The target was a probable Fe(2+)-trafficking protein, a small chain of helices and loops.

Target sequence: MTRTVLCRKYKEELPGLERPPYPGAKGEDIYNHVSQQAWGDWQKHQTLLINERRLNMMNAEDRKFLQGEMDKYLSGEEYAKADGYVPPAE

The site combined a helical surface with neighboring loops, one rich in proline and another carrying adjacent methionines. The binder was a 125-residue nanobody, numbered sequentially along its chain, that approached through CDR2 and CDR3.

Starting binder sequence: QVQLVESGGGSVQAGGSLRLSCAASGYGSSNYNMGWFRQAPGKEREGVAALIRPLGKTYYADSVKGRFTVSLDNAKNTVYLQMNSLKPEDTALYYCAAIKDIPLEVLDPGWYDYWGQGTQVTVSA

Here is the predicted structure of the unmutated complex.
């Protein structure tokens, strides 16, 4: 049986993640409030952001930017978008 | 459900080379991101290198940059760590690890879900 959560982004009961995707309290928050679909959609958006803005995952400022964008994206607020790129379908 | 098996460890003299292998198996394992980690006695496990598939990028700790190289054999679903110019400081138990999502901190062991048993690397002066 697939567990469900009341997804903060999509505002409905949807299948949840099988485990926290982040260490610590942020991971528990996502595990309890973010659906599998919303998390998967963020993963696609994250990839676009990293590639389009040429972010370096070893750079602390770039990781801080990504963390902020993740928080906005998963809450349903406005988020940074990749300039002019249409993401491939998954 | 991903299983990881490391091999290729051993003893070498300083300046020598070793190639570690990490064979991955299990459903969906070919889509996972892979990291190499190491732990010396009495020390914390530390990140060595990572391969992030959706980005097509590899990352290295400063202490190994220029000496170690990660590579992937998709047909065998195996990740390699080529270790050149080895130093006694590289002596450790080396682990392979995997995670499905892009980890925000690619060399932080706390982000990785699946782990191998480890393979010992010993570098003598």

All structures and effects described here were computed, not measured in experiments. Each design added mutations to the best binder so far, called the reference, which at first was the starting sequence.

The D101I/D113S design was predicted to bind more weakly than the reference. In CDR3, isoleucine 101 still lay against target W39 and Q43 but could not make the aspartate's hydrogen bond to W39. Serine 113 gave up a salt bridge to target R19, and binder L104 slipped off target Y22. Either lost polar interaction could have contributed.

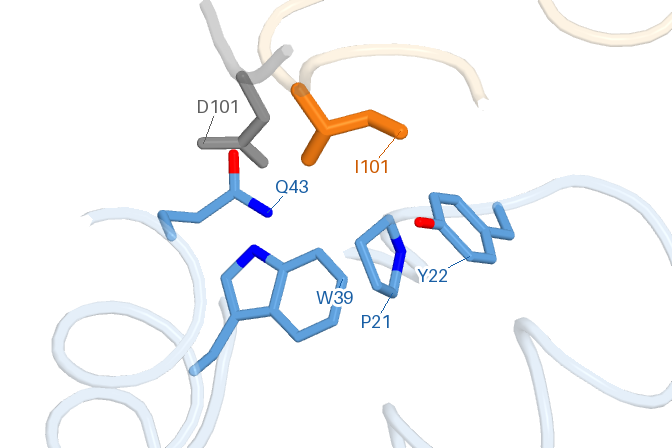
D101I beside target P21, Y22, W39 and Q43, with the old side chain in gray, the new one in orange and target residues in blue. Throughout, dashed lines are the polar contacts of just the one model drawn; the discussion ignores those that don't recur across predictions.

For Y59R/L104I, predicted affinity declined steeply. The binder had no reliable placement, so only the old contacts were informative. Y59 in CDR2 had covered target M57 and M58, while L104 in CDR3 had reached target Y22, R63, L66 and Q67. Adding charge at one greasy contact and branching near the backbone at another may have disturbed both.

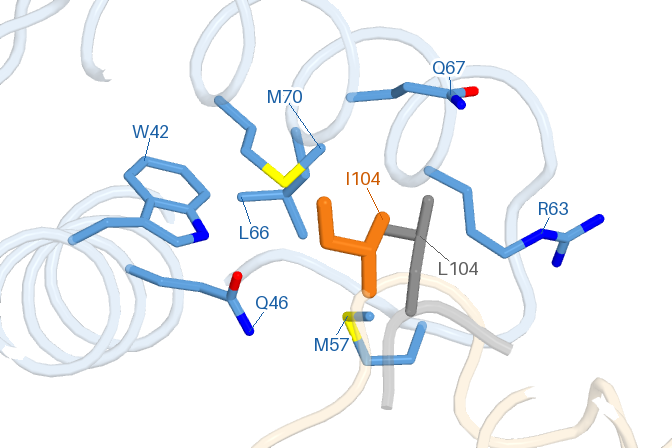
L104I with target Q46, M57, R63, L66, Q67 and M70.

Introducing D101Y/L107F was expected to leave binding about unchanged. Tyrosine 101 lost the hydrogen bond to target W39 but kept contact with W39 and Q43 and extended to P21. Phenylalanine 107 met target M58 as leucine had. Binder L104 lost target R63 and L66, so gains and losses may have cancelled.

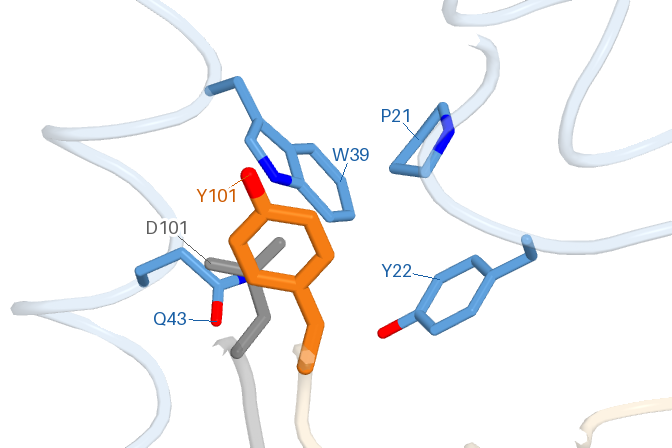
D101Y with target P21, Y22, W39 and Q43.

G110D/W111F enhanced predicted binding and became the reference. Glycine 110 in CDR3 had only grazed target P23, whereas aspartate rested against it. The smaller ring of phenylalanine 111 preserved tryptophan's contacts with target Y22 and P23. Fuller coverage of the proline was a plausible explanation, although the two mutations were not tested separately.

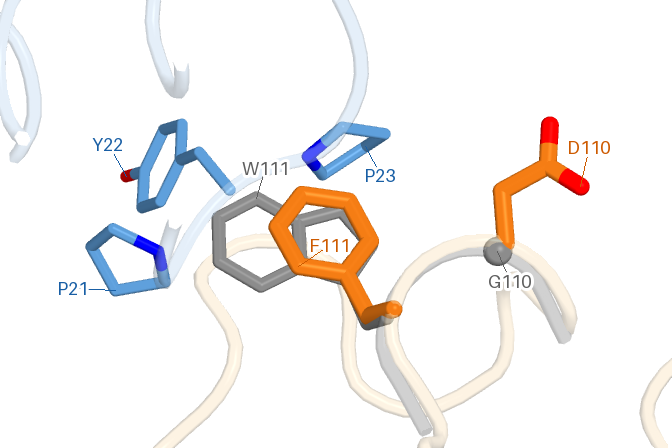
W111F and G110D with target P21, Y22 and P23.

Against this new reference, E105I/F111Y kept computed affinity at about baseline. Binder position 105 only brushed target R63, whether it was acidic or hydrophobic. Tyrosine 111 sat against target Y22 and P23 as phenylalanine had, suggesting room for a hydroxyl on the ring.

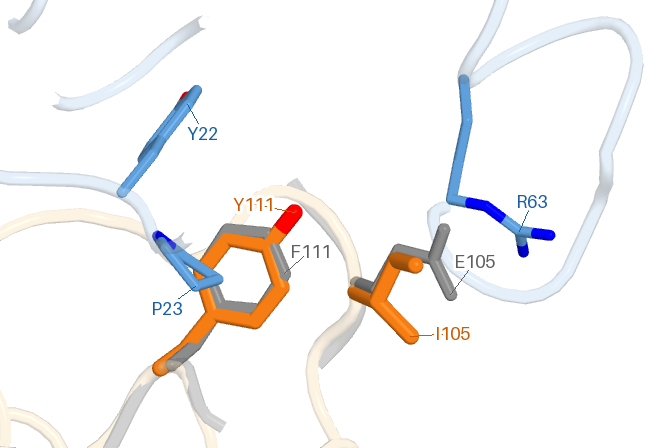
F111Y and E105I with target Y22, P23 and R63.

Compared with the reference, I102L/V106F was much weaker in the predictions. Leucine 102 retained the backbone hydrogen bond to target Q43 and the contact with Q46, adding a backbone bond to Y22 and contact with T47. Phenylalanine 106 stayed on target M57, but binder Y59 lost that methionine and binder L104 lost target R63. The reshaped CDR3 side chains may have displaced their neighbors, outweighing the added contacts.

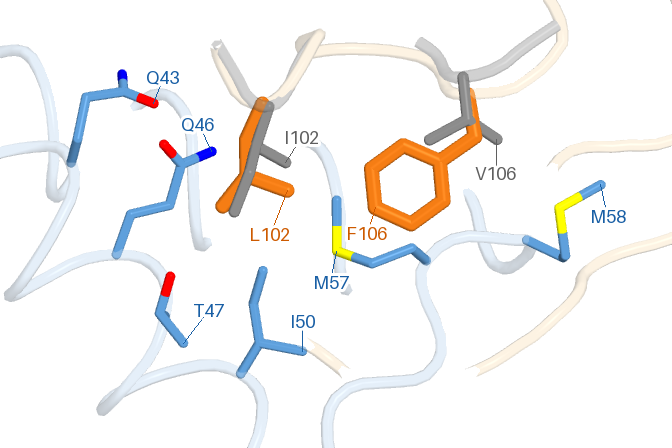
I102L and V106F with target Q43, Q46, T47, I50, M57 and M58.

The P54A/D113S design was predicted to bind on par with the reference. Position 54 in CDR2 remained at the fringe of target T47. Serine 113 again removed the salt bridge to target R19, this time without evident cost. An exposed ion pair often adds little, and this result pointed toward D101I as the likelier liability in the first design.

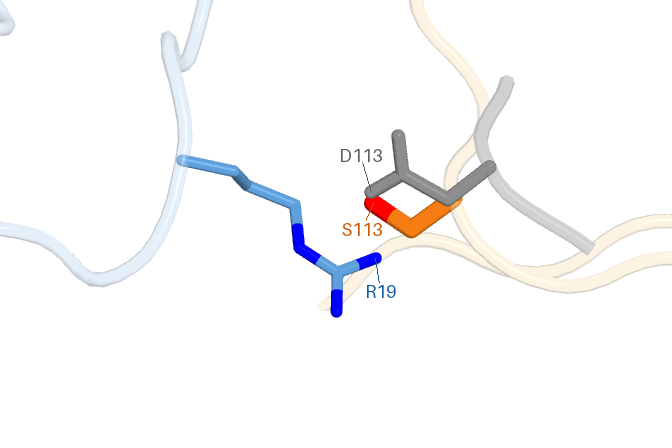
D113S with target R19.

The prediction for P103D/F111V was a large decline in affinity. No dependable complex emerged. Binder P103 had made only glancing contact with target M57, but its rigid backbone may have held CDR3 in shape. Valine 111 also removed the ring that had covered target Y22 and P23, and the two effects could not be separated.

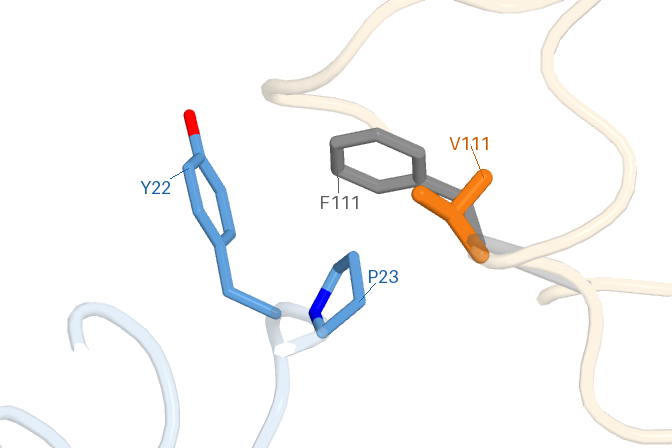
F111V overlaid on the reference pose, with target Y22 and P23.

Introducing L55F/V106T lowered modelled binding sharply. In CDR2, leucine 55 had fitted against target T47 and I50, while phenylalanine shifted to I50 and N51. Threonine 106 still touched target M57 but offered a hydroxyl in place of a methyl group, probably a poorer partner for methionine. Binder L104 also lost target R63.

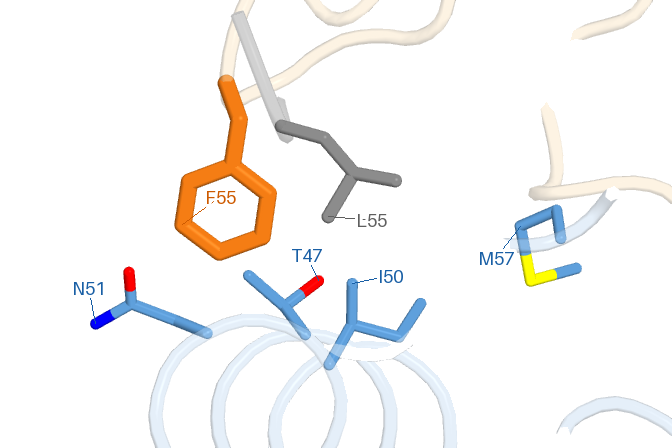
L55F with target T47, I50, N51 and M57.

Y59R/F111Y severely impaired predicted binding. Its position on the target was uncertain. Because F111Y had been tolerated alongside E105I, suspicion fell on arginine 59. A flexible, charged side chain seemed a poor substitute for an aromatic face against target M57 and M58, particularly with target R63 in the vicinity.

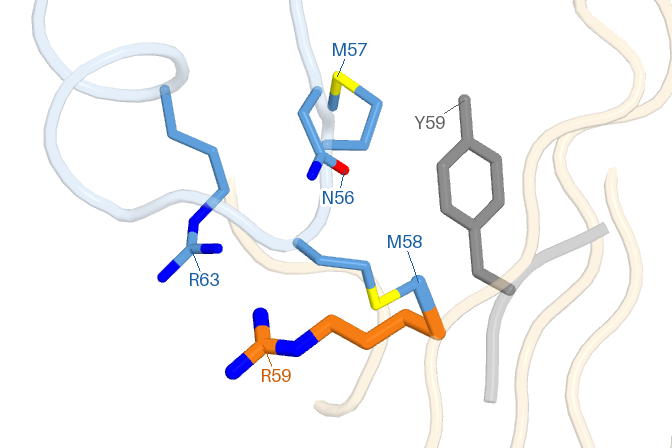
Y59R with target N56, M57, M58 and R63.

Relative to the reference, D101N/L107F lowered expected affinity. Asparagine 101 kept the hydrogen bond to target W39 and added one to the backbone of P21, but no longer leaned on Q43. Phenylalanine 107 stayed against target M58. Binder I102 gained a backbone bond to target Y22, and binder L104 traded target R63 for M70. The contacts did not clearly explain the decline, though extra hydrogen bonds were evidently not enough.

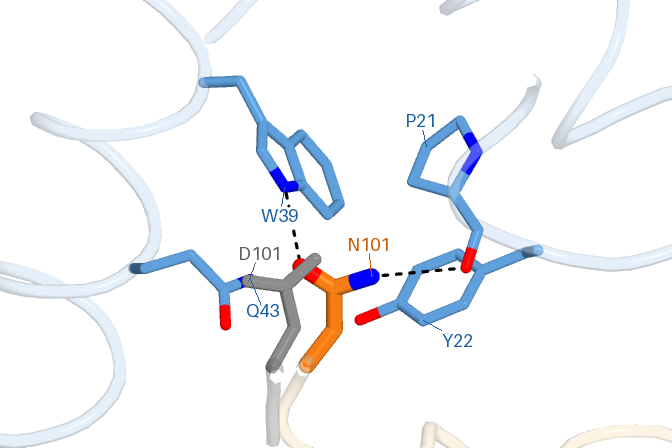
D101N with target P21, Y22, W39 and Q43.

Y59R/Y114D came out far weaker than the reference in the calculations. Again the complex could not be placed with confidence. Binder Y114 in CDR3 had only skirted target R19, so it had little direct contact to lose. The same result with three different partner mutations strongly suggested that Y59R was disruptive, probably by uncovering the target's methionine pair.

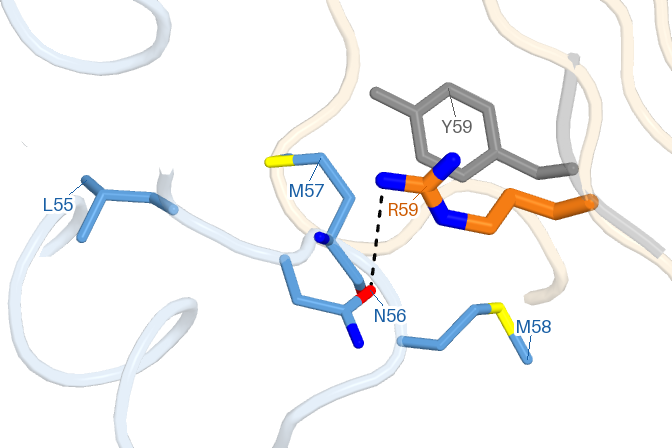
Y59R with target L55, N56, M57 and M58.

The I102T/L107V design was predicted to bind much more weakly than the reference. It too lacked a trustworthy binding mode. Binder I102 had lain against target Q46 while its backbone bonded to Q43, and binder L107 had reached target M58. Shortening both side chains, and making one polar, may have left too little nonpolar surface to seat CDR3.

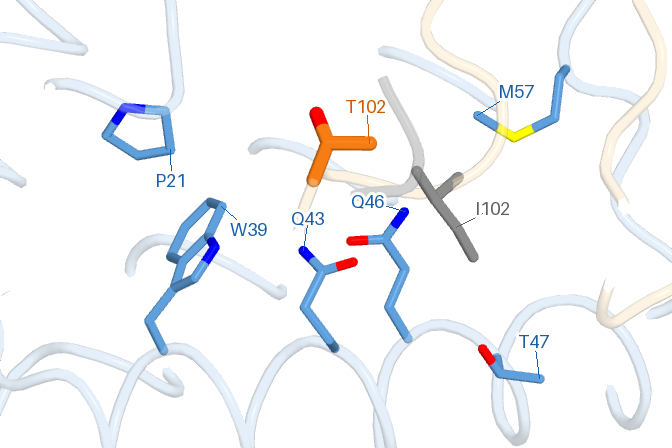
I102T overlaid on the reference pose, with target P21, W39, Q43, Q46, T47 and M57.

With D101Y/F111Y, predicted affinity improved, and this design became the reference. Tyrosine 101 exchanged the hydrogen bond to target W39 for a broader contact across P21, W39 and Q43, while tyrosine 111 stayed on target Y22 and P23. Binder I102 gained the backbone bond to target Y22, and binder L104 moved from target R63 to M70. Both mutations had appeared in neutral pairs, so the benefit may have depended on their combination, on D110, or on the absence of their earlier partners.

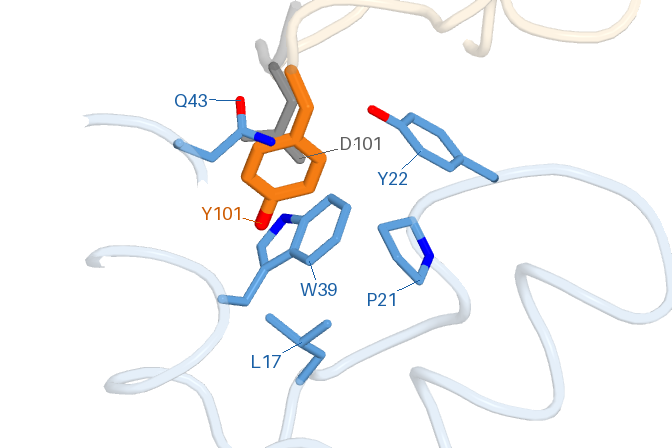
D101Y with target L17, P21, Y22, W39 and Q43.

Introducing I102S/L104W reduced computed binding greatly. Serine 102 kept the backbone bond to target Y22 but lost both the bond to Q43 and the contact with Q46. Tryptophan 104 retained target Y22 and M70, reached K26 and Q67, and hydrogen-bonded to Q46. Binder L55, K57 and E105 picked up target N51, I50 and R63, respectively. These changes suggested a shifted binder whose new contacts did not make up for the original fit.

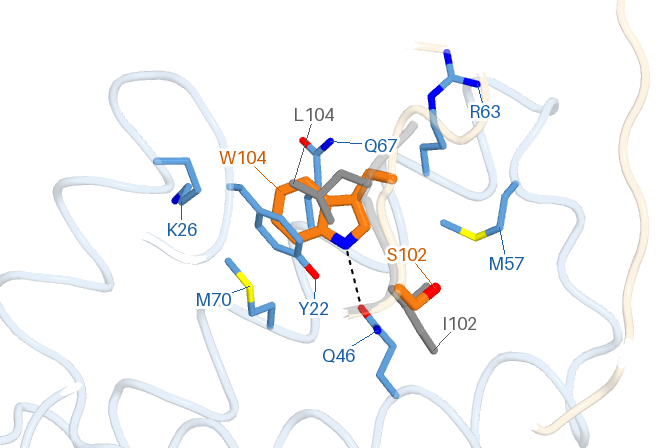
L104W and I102S with target Y22, K26, Q46, M57, R63, Q67 and M70.

L55G/Y101S impaired predicted binding. Glycine 55 abandoned target T47 and I50 and scarcely reached N51, although binder P54 settled against T47. Serine 101 restored a hydrogen bond to target W39 but lost P21 and Q43, and binder L104 left target M70. The hydrogen bond apparently could not compensate for the bulk removed from the two loops.

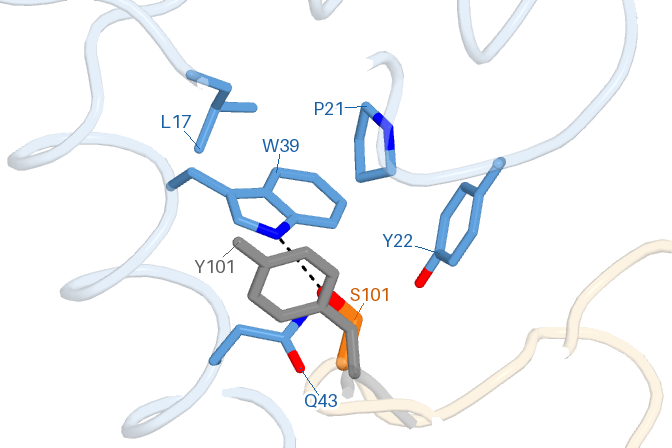
Y101S with target L17, P21, Y22, W39 and Q43.

Against the reference, I102Y/V106I lowered expected affinity by a wide margin. Tyrosine 102 kept its backbone bonds and the contact with target Q46, and extended to I50 and M57. Isoleucine 106 remained on target M57. Binder L55 moved from target I50 to N51, while binder K57 met target I50 and binder E105 met target R63. The resemblance to the I102S/L104W rearrangement suggested that extra bulk here pushed the binder out of its preferred seat.

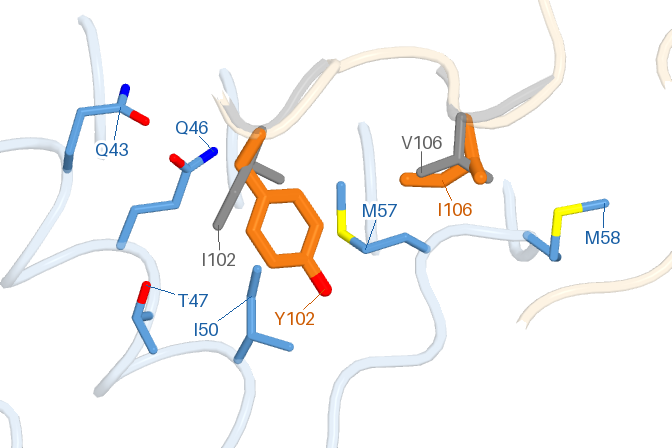
I102Y and V106I with target Q43, Q46, T47, I50, M57 and M58.

I99T/Y101W was modelled as stronger than the reference and replaced it. In CDR3, isoleucine 99 had been marginally in touch with target P21, and threonine made no consistent contact. Tryptophan 101 met the same target residues as tyrosine had, P21, W39 and Q43. Its larger ring may have covered them more completely, although an indirect contribution from I99T could not be excluded.

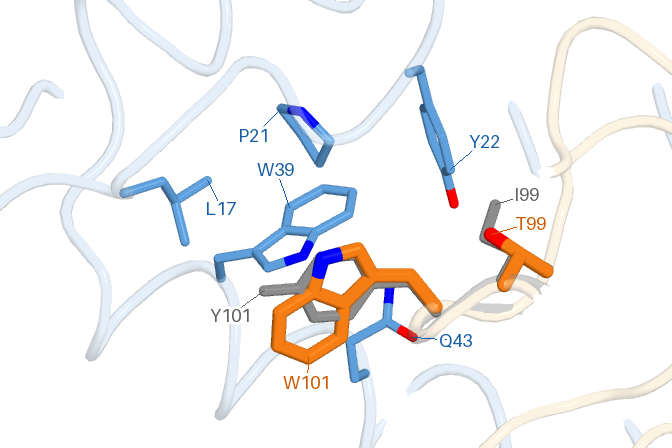
Y101W and I99T with target L17, P21, Y22, W39 and Q43.

The P54N/Y111R design was predicted to bind far more weakly than the reference. Asparagine 54 remained peripheral to target T47. Arginine 111 largely withdrew from target Y22 and P23, and binder D110 lost P23 as well. Together with the valine result, this suggested that the target loop favored an aromatic partner, though losing proline 54 may also have affected CDR2.

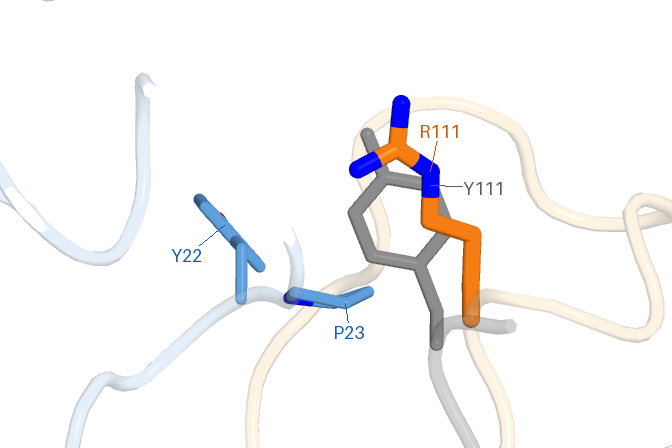
Y111R with target Y22 and P23.

The best design overall was therefore the I99T/Y101W variant, which differed from the start by I99T/D101W/G110D/W111Y. Its predicted binding was far better than that of the starting nanobody, and its interface was modelled with confidence.

Final binder sequence: QVQLVESGGGSVQAGGSLRLSCAASGYGSSNYNMGWFRQAPGKEREGVAALIRPLGKTYYADSVKGRFTVSLDNAKNTVYLQMNSLKPEDTALYYCAATKWIPLEVLDPDYYDYWGQGTQVTVSA

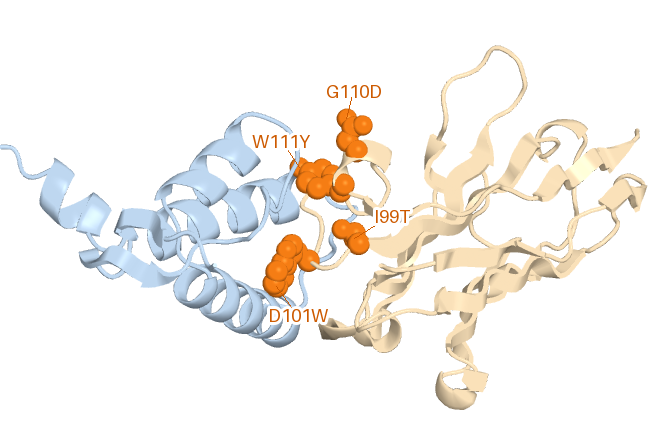
The whole final complex, with the target in pale blue, the binder in pale orange and side chains that differ from the start as orange spheres.

The predictions favored aromatic coverage of the target's proline-rich loop and the adjoining helix. At binder position 101, that meant a large ring against target P21, W39 and Q43, with tryptophan in the best design. Designs with isoleucine, asparagine or serine there lost ground, even when they hydrogen-bonded to W39. Position 111 favored tyrosine or phenylalanine over target Y22 and P23, with D110 alongside, while designs with valine or arginine at 111 fared very poorly.

Elsewhere, the predictions favored keeping the original nonpolar shapes. Binder I102 lay against target Q46, with backbone bonds to Y22 and Q43. Binder L104 met target Y22 and M70, and binder L55 met target T47 and I50. Binder Y59, V106 and L107 together covered target M57 and M58. Every design that altered 55, 59, 102, 104 or 106 was predicted to be worse, although mutations always came in pairs and individual blame remained an inference. The clearest things to avoid were arginine at 59 and changes of size or branching at 102 and 106. Binder position 105 and the salt bridge from binder D113 to target R19 appeared to offer the most freedom.